Designing a minibinder for a HicB-like antitoxin

The target was a Moraxella protein containing a HicB-like antitoxin domain. Its binding site ran across several strands and their neighbouring loops, with a helix along one side.

Target sequence: MLYPIAILKGGDKTAHGIFFPDVPNLASACDELQDIHKMALECLDVHFSGLVADGEEIPLPTNFDAHTQNSQFDGMMWAWVDVDLSKYDVKSHKINITLPNHLIAKIDEKVAAHKSLYKSRSNYLAQLAMADLA

The starting binder, 71 residues long: MKRRRRVKIIGRMFYEGFVEELREEGLLGKLSEDELFERFAEFLDENTVNKPHDERYYRIVFKSFLEFLAQ

Co-folded model of the target and the binder:
Amino acid sequence: MLYPIAILKGGDKTAHGIFFPDVPNLASACDELQDIHKMALECLDVHFSGLVADGEEIPLPTNFDAHTQNSQFDGMMWAWVDVDLSKYDVKSHKINITLPNHLIAKIDEKVAAHKSLYKSRSNYLAQLAMADLA
Amino acid sequence: MKRRRRVKIIGRMFYEGFVEELREEGLLGKLSEDELFERFAEFLDENTVNKPHDERYYRIVFKSFLEFLAQ
């Protein structure tokens, strides 16, 4: 699936901005123009993995012509990144794990205290694993 | 013990970090949009690894933050 990115070219010693017009709540930056494609793919992978962990839908690319008419992107460079969305279609499987009781209690307390961040014990563990594996 | 790590990716966790900073200072819901932008721009400077020094970057990211809040 091809996602457009808008690149705000930085100065000689500043990073370049990366925007994702079809992906809400995501931006990044990159020190070198040659690394932009790799950084954009990493950003999308981290973000989409987090959306899946939260049980949210992956945003799909929309009308690119509308983005070119959006003046906030005027003068930016456009590129496309090809994201394999099939990796985010994985159904959850139930597994049994053994954890120390003290750790389970701490996890459950944190989940209960931060319901806006963590929807469940399983969601908490999935979010931490994704952050470490990314 | 809590340390804010500088990040390369500005996503939902980054925005939630800013909201938490406002809450700790007692400012949540008490700032004008211009004051909020100034605080947000400072938060960007302090909490990202590197970024453009262009006001357009700050304004686009801030607009995304406002959209996040409206959800």

At the outset, binder Lys8 and Ile10 used their backbones to hydrogen-bond with target Ser28 and Ala27, while binder Ile9 lay against the target helix. A second binder loop, around Pro52, covered target Ala15, and the binder's third helix set Tyr57 and Ile60 against target Phe19. All structures and binding changes here were computed, not measured in the lab. Each round mutated the working design, meaning the best one so far.

Round 1 changed isoleucine 9 to glutamate and serine 64 to alanine, which appeared detrimental to predicted binding. Binder Ile9 had rested on target Met39, Cys43 and Val46, and the glutamate lost Met39, while position 64 stayed peripheral. An unpartnered charge on a hydrophobic patch may have been costly, though this pair alone could not settle the blame. Neither mutation was kept.

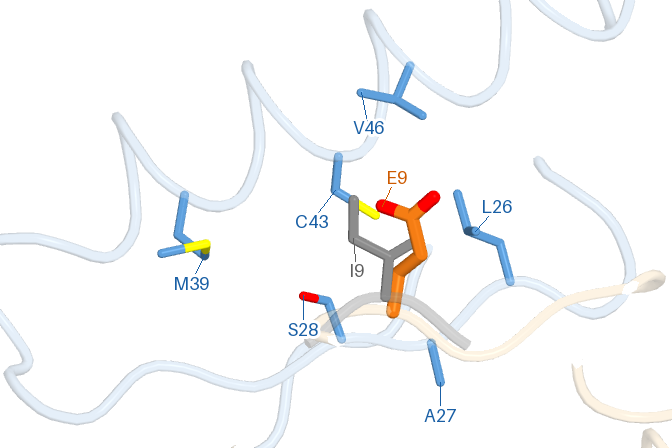
Isoleucine 9 to glutamate near target Met39, Cys43 and Val46, with the old side chain gray, the new one orange and target residues blue. Only one of the repeated predictions is pictured each time, with dashes for its possible hydrogen bonds; only those that persist from model to model count as bonds in the text.

In round 2, isoleucine 10 to glycine pushed predicted binding sharply downward. Binder Ile10 had both lain against target Ala27 and paired backbones with it, whereas the variant could not be placed reliably and was dropped. Glycine removes the side chain and frees the backbone, so it probably loosened the loop that made this pairing.

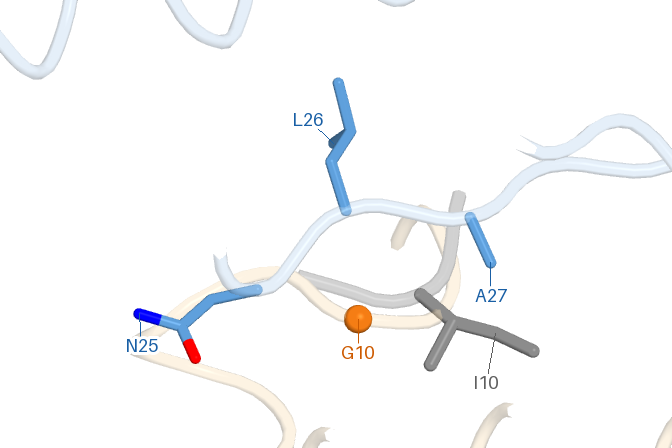
Isoleucine 10 to glycine beside target Asn25, Leu26 and Ala27.

Round 3 changed isoleucine 60 to aspartate and lysine 63 to histidine, and the modelled hold was far looser. Binder Ile60 had covered target Phe19 and Gln72, while binder Lys63 only grazed the latter. No dependable complex emerged, and the pair was discarded. A carboxylate facing an aromatic ring seemed the likelier problem, but was not tested alone.

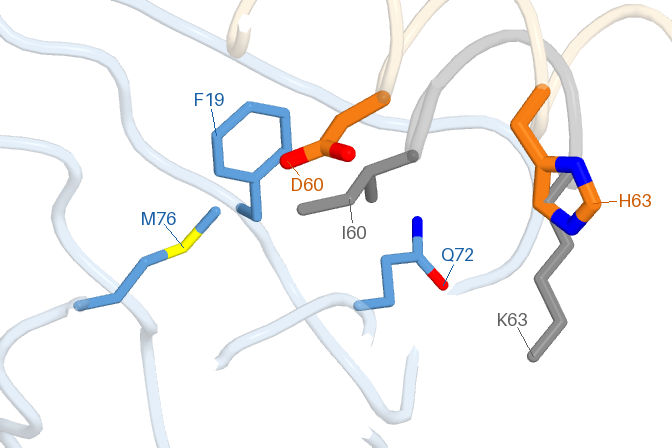
Isoleucine 60 to aspartate and lysine 63 to histidine near target Phe19, Gln72 and Met76.

Round 4 compared serine 64 to alanine with the working design, and neither was clearly the better predicted binder. Both side chains merely brushed target Asn25, whose backbone gained a hydrogen bond from binder Tyr15 as binder Phe68 lost contact. The serine stayed, and the tie pointed to the glutamate as the liability in round 1.

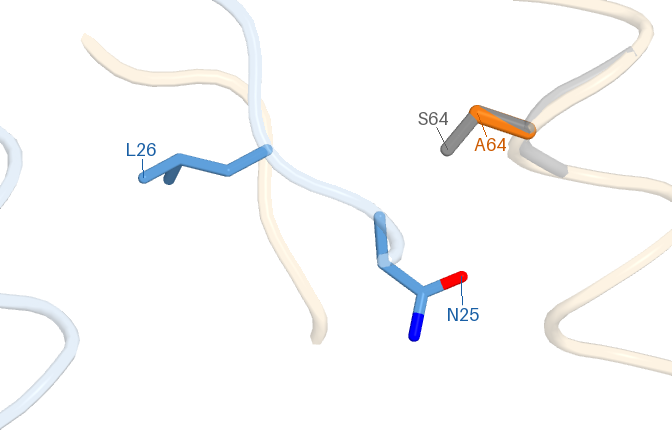
Serine 64 to alanine beside target Asn25 and Leu26.

In round 5, glycine 11 to leucine with phenylalanine 68 to glutamate likely tied the working design on predicted binding. Binder Leu11 reached target Asn25 and Leu26, and binder Glu68 hydrogen-bonded to Asn25 where the phenylalanine had packed. But the binder shifted, pulling its Lys8 backbone off target Ser28 and its Ile9 off target Met39 and Cys43. Gains and losses may have cancelled, and the pair was left behind.

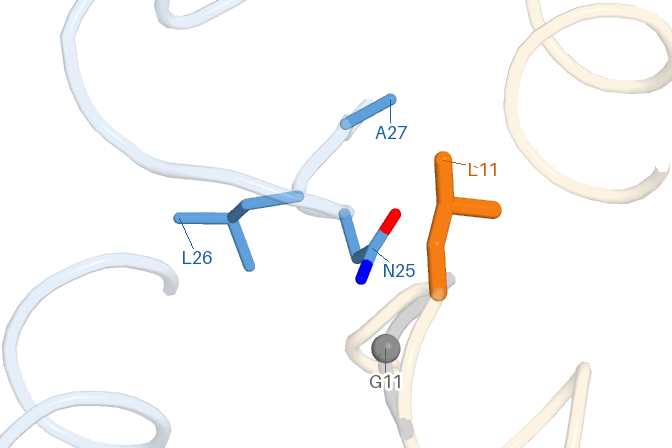
Glycine 11 to leucine beside target Asn25, Leu26 and Ala27.

Round 6, arginine 12 to histidine with glutamate 16 to lysine, appeared harmful to predicted binding. In the binder's first helix, Arg12 had leaned on target Asn25 and formed a salt bridge with target Glu56. Histidine, shorter and mostly neutral, made only glancing contacts. Binder position 16 had no consistent partner either way, so the lost bridge was the more plausible cause. Both were rejected.

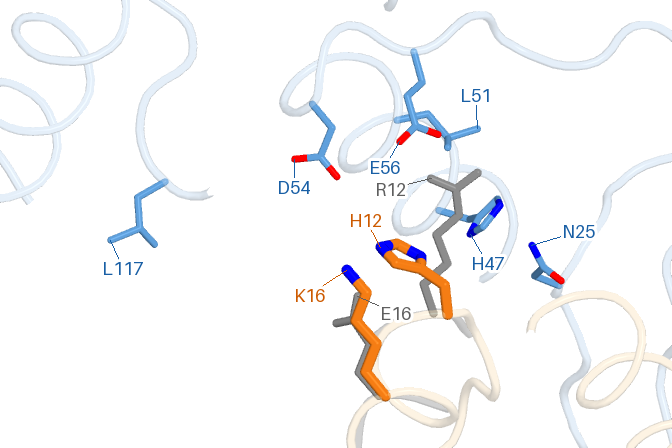
Arginine 12 to histidine and glutamate 16 to lysine, with target Asn25, His47, Asp54 and Glu56.

In round 7, isoleucine 10 to alanine with lysine 51 to glutamate drove predicted binding far down. The variant had no trustworthy placement and was set aside. Binder Lys51 had only skimmed target Thr14, Ala15 and Ala29, so suspicion fell on the loss of bulk against target Ala27, although the charge reversal could have contributed.

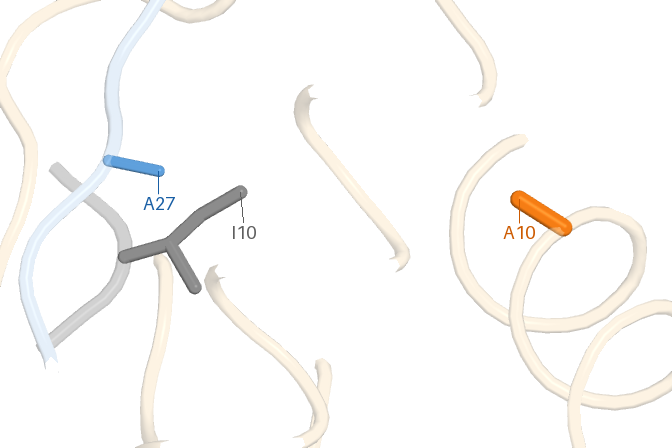
Isoleucine 10 to alanine beside target Ala27, with the variant laid onto the earlier pose.

Round 8 changed isoleucine 9 to leucine and tyrosine 15 to glutamine, and the computed grip was much weaker. Binder Ile9 had sat on the target helix and binder Tyr15 against target Asn25. Losing an aromatic ring was the bigger chemical change, but without a reliable structure the effects could not be separated. Neither was retained.

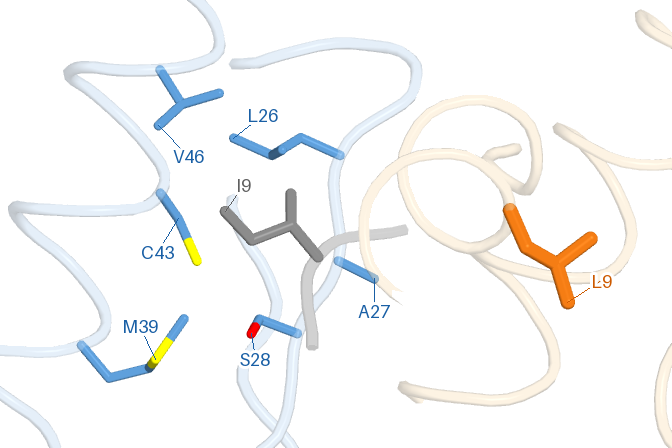
Isoleucine 9 to leucine near target Met39, Cys43 and Val46, with the variant laid onto the earlier pose.

Round 9 tried lysine 8 to isoleucine with glycine 11 to proline, and the working design remained the better predicted binder by far. Binder Lys8 had touched target Met39 and bonded through its backbone to target Ser28, while binder Gly11 hardly met the target. The variant found no convincing position. Proline's ring or isoleucine's branching might have distorted the loop.

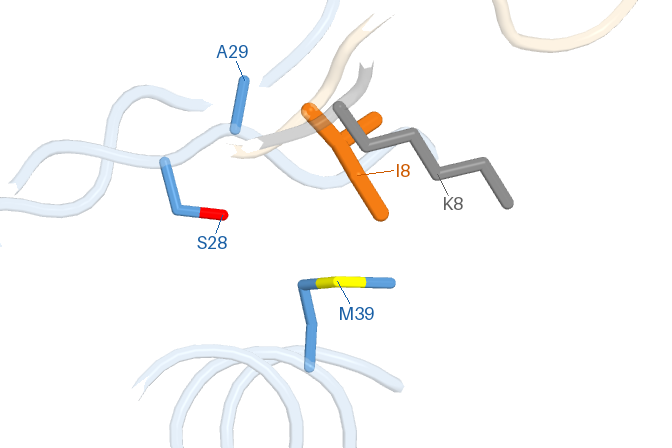
Lysine 8 to isoleucine near target Ser28, Ala29 and Met39.

In round 10, proline 52 to tyrosine likely beat the working design on predicted binding. Binder Pro52 had nestled against target Leu8, Ala15, His16 and Gly17. The tyrosine instead lay on target Thr14 and made a backbone-to-backbone hydrogen bond with target Ala15. Proline lacks an amide hydrogen and restricts the chain, so replacing it plausibly allowed this pairing. Tyr52 was carried forward.

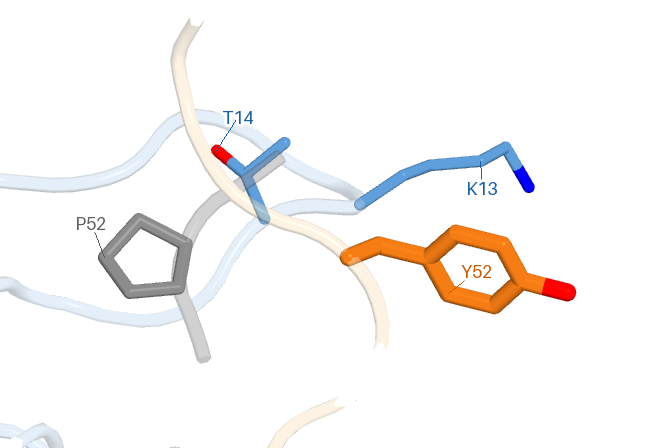
Proline 52 to tyrosine near target Lys13 and Thr14, with the old binder laid onto the new pose.

Round 11, tyrosine 52 to leucine, appeared inconsequential for predicted binding. The leucine contacted target Ala29 in place of Thr14, and the backbone bond to target Ala15 passed to binder Lys51. This suggested that pairing the loop's backbone mattered more than the aromatic ring. The working design kept its tyrosine.

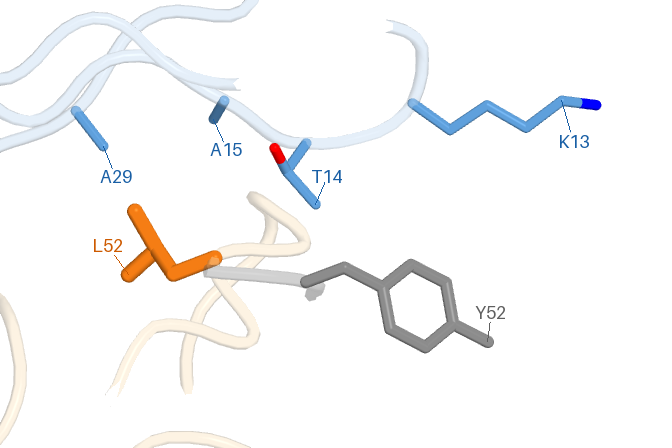
Tyrosine 52 to leucine near target Thr14, Ala15 and Ala29.

In round 12, isoleucine 10 to glycine with aspartate 54 to proline moved predicted binding downward. Binder Ile9 took over the pairing with target Ala27 but left target Cys43 and Val46, and binder Lys8 lost its bond to target Ser28. Binder Pro54 kept contact with target Leu8 and added Thr14. The first loop seemed to have slipped out of register without Ile10, and the pair was dropped.

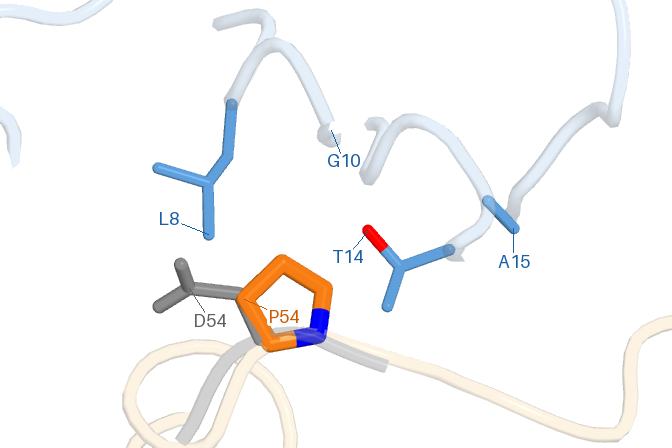
Aspartate 54 to proline near target Leu8, Thr14 and Ala15.

Round 13 changed aspartate 54 to glutamate and tyrosine 57 to histidine, and the predicted hold was far looser. Binder Tyr57 had spanned target Gly17, Phe19, Ser28 and Ala29 and hydrogen-bonded to the Ser28 backbone, whereas binder Asp54 rested only on target Leu8. Histidine may have been too short for that central role, though no credible complex was available to inspect. Both were discarded.

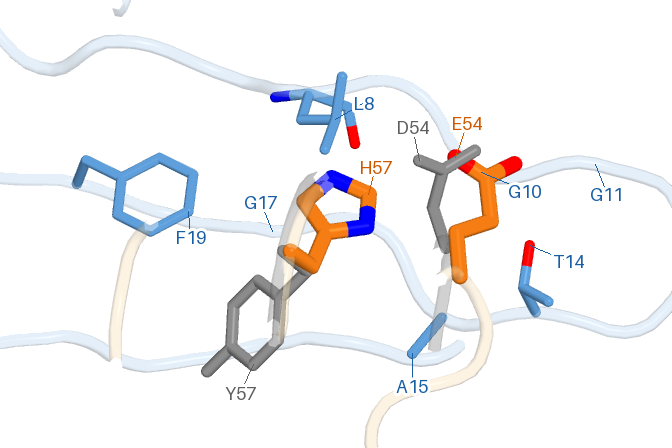
Tyrosine 57 to histidine and aspartate 54 to glutamate near target Leu8, Gly17 and Phe19, with the variant laid onto the earlier pose.

Round 14 set isoleucine 9 to leucine against the working design, and neither stood out as the better predicted binder. Leucine preserved the contacts with target Cys43 and Val46 and added Leu26, but was not adopted. Its tolerance implicated the loss of binder Tyr15 in round 8, although the background had since changed.

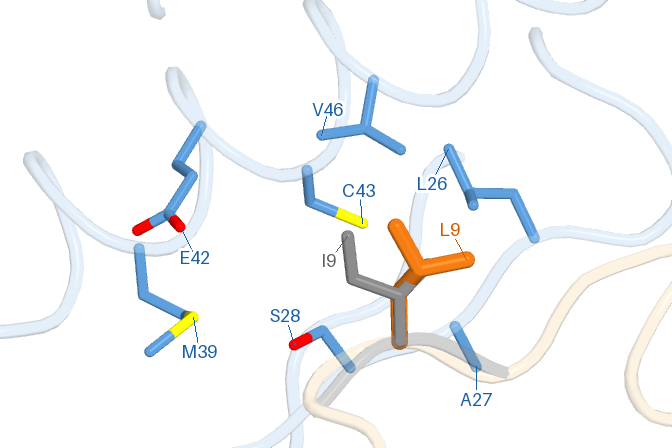
Isoleucine 9 to leucine near target Leu26, Cys43 and Val46.

In round 15, isoleucine 60 to tyrosine with serine 64 to alanine likely drew level with the working design on modelled binding. Binder Tyr60 kept target Phe19 and Gln72 and reached Phe73. Target Asn25 gained hydrogen bonds with binder Tyr15, Gln71 and the Ala64 backbone, but lost binder Phe68. The richer contacts did not explain the tie, and neither mutation was kept.

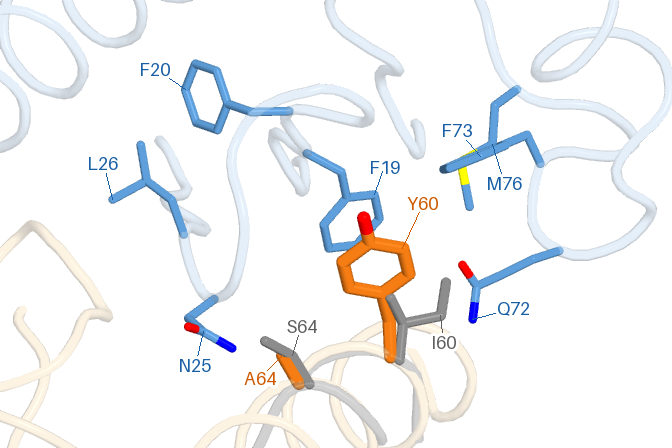
Isoleucine 60 to tyrosine and serine 64 to alanine near target Phe19, Asn25, Gln72 and Phe73.

Round 16, histidine 53 to glutamine with tyrosine 57 to methionine, appeared detrimental to computed binding. Binder position 53 remained marginal, while binder Met57 held only target Phe19, giving up target Gly17, Ser28 and Ala29 along with the hydrogen bond. Hydrophobicity alone seemed a poor substitute for tyrosine's ring and hydroxyl, and the pair was rejected.

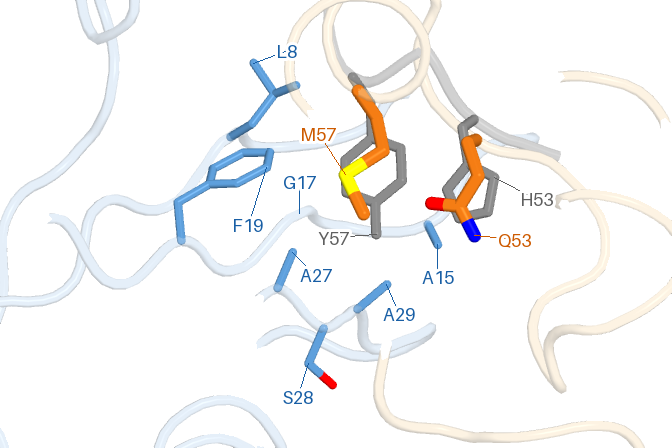
Tyrosine 57 to methionine and histidine 53 to glutamine near target Gly17, Phe19, Ser28 and Ala29.

In round 17, isoleucine 9 to glutamate with histidine 53 to phenylalanine pushed predicted binding upward. Binder Phe53 settled on target Ala15 and Ala29, small hydrophobic residues that the histidine had scarcely reached. Binder Glu9 kept target Cys43 and Val46, added Leu26 and, unlike in round 1, hydrogen-bonded to target His47. That partner may have made the charge acceptable, or the phenylalanine may have outweighed its cost. Both joined the working design.

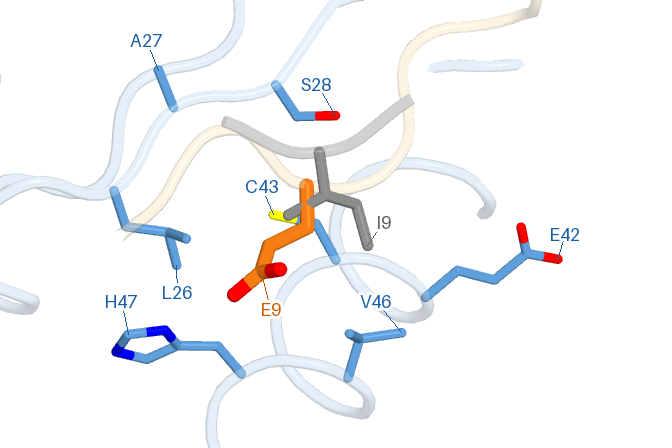
Isoleucine 9 to glutamate near target Leu26, Cys43, Val46 and His47.

Round 18 changed lysine 8 to asparagine and isoleucine 60 to methionine, and the modelled hold was tighter. Binder Asn8 gave up the lysine's contacts with target Glu42 and Val46, but kept the backbone bond to target Ser28 and added hydrogen bonds to that serine and the target Met39 backbone. Binder Met60, long and flexible, extended beyond target Phe19 and Gln72 to Phe73 and Met76. Either could have supplied the gain, and both were carried forward.

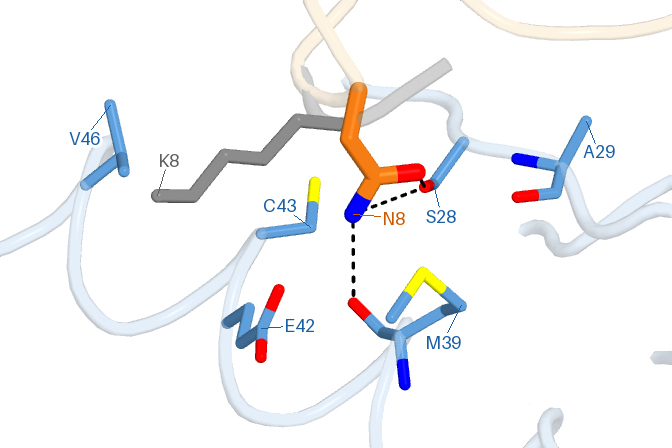
Lysine 8 to asparagine near target Ser28, Met39, Glu42 and Val46.

Round 19 tried arginine 56 to isoleucine, and the working design was much the better predicted binder. Binder Arg56 had lain along target Leu8 and hydrogen-bonded to the backbones of target Gln72 and Asp74. Isoleucine made no lasting contact, and the binder shifted, separating its Arg12 from target Asp54 and its Tyr15 from target Asn25. The arginine, which probably helped fix the binder's orientation, stayed.

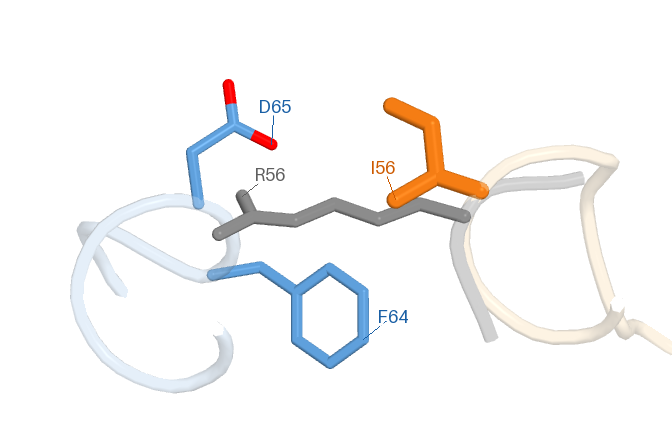
Arginine 56 to isoleucine with target Phe64 and Asp65, the old binder laid onto the new pose.

The best design overall came from round 18 and was predicted to bind far better than the start, with a confidently modelled interface. It carried lysine 8 to asparagine, isoleucine 9 to glutamate, proline 52 to tyrosine, histidine 53 to phenylalanine and isoleucine 60 to methionine.

Final sequence: MKRRRRVNEIGRMFYEGFVEELREEGLLGKLSEDELFERFAEFLDENTVNKYFDERYYRMVFKSFLEFLAQ

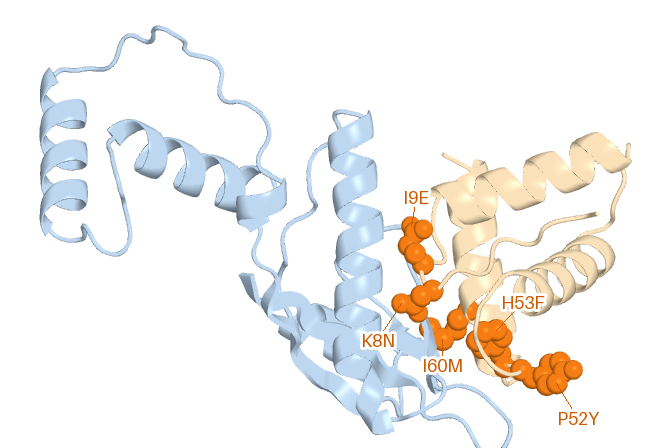
The final complex, with the target pale blue, the binder pale orange and the side chains that differ from the start as orange spheres.

The predictions favored a binder whose loops paired backbones with target Ala27 and Ala15. That called for isoleucine at binder position 10, and tyrosine or leucine in preference to proline at 52. In the binder's third helix, they favored Tyr57 across the target strands, Arg56 reaching the backbone of target Gln72 and Asp74, and a sizeable hydrophobic residue at 60 over target Phe19. Binder Arg12 near the target's acidic residues and binder Tyr15 on target Asn25 also seemed worth preserving, although the evidence for 12, 15, 57 and 60 came from paired mutations.

Also in pairs, the predictions favored a hydrogen-bonding asparagine at binder position 8 and phenylalanine at 53. Position 9 accepted isoleucine or leucine, while glutamate fared well only in designs where it met target His47. They disfavored variants that shrank binder position 10, put aspartate at 60, combined isoleucine at 8 with proline at 11, or replaced Arg56 or Tyr57. Extra hydrogen bonds around target Asn25 brought no clear predicted gain.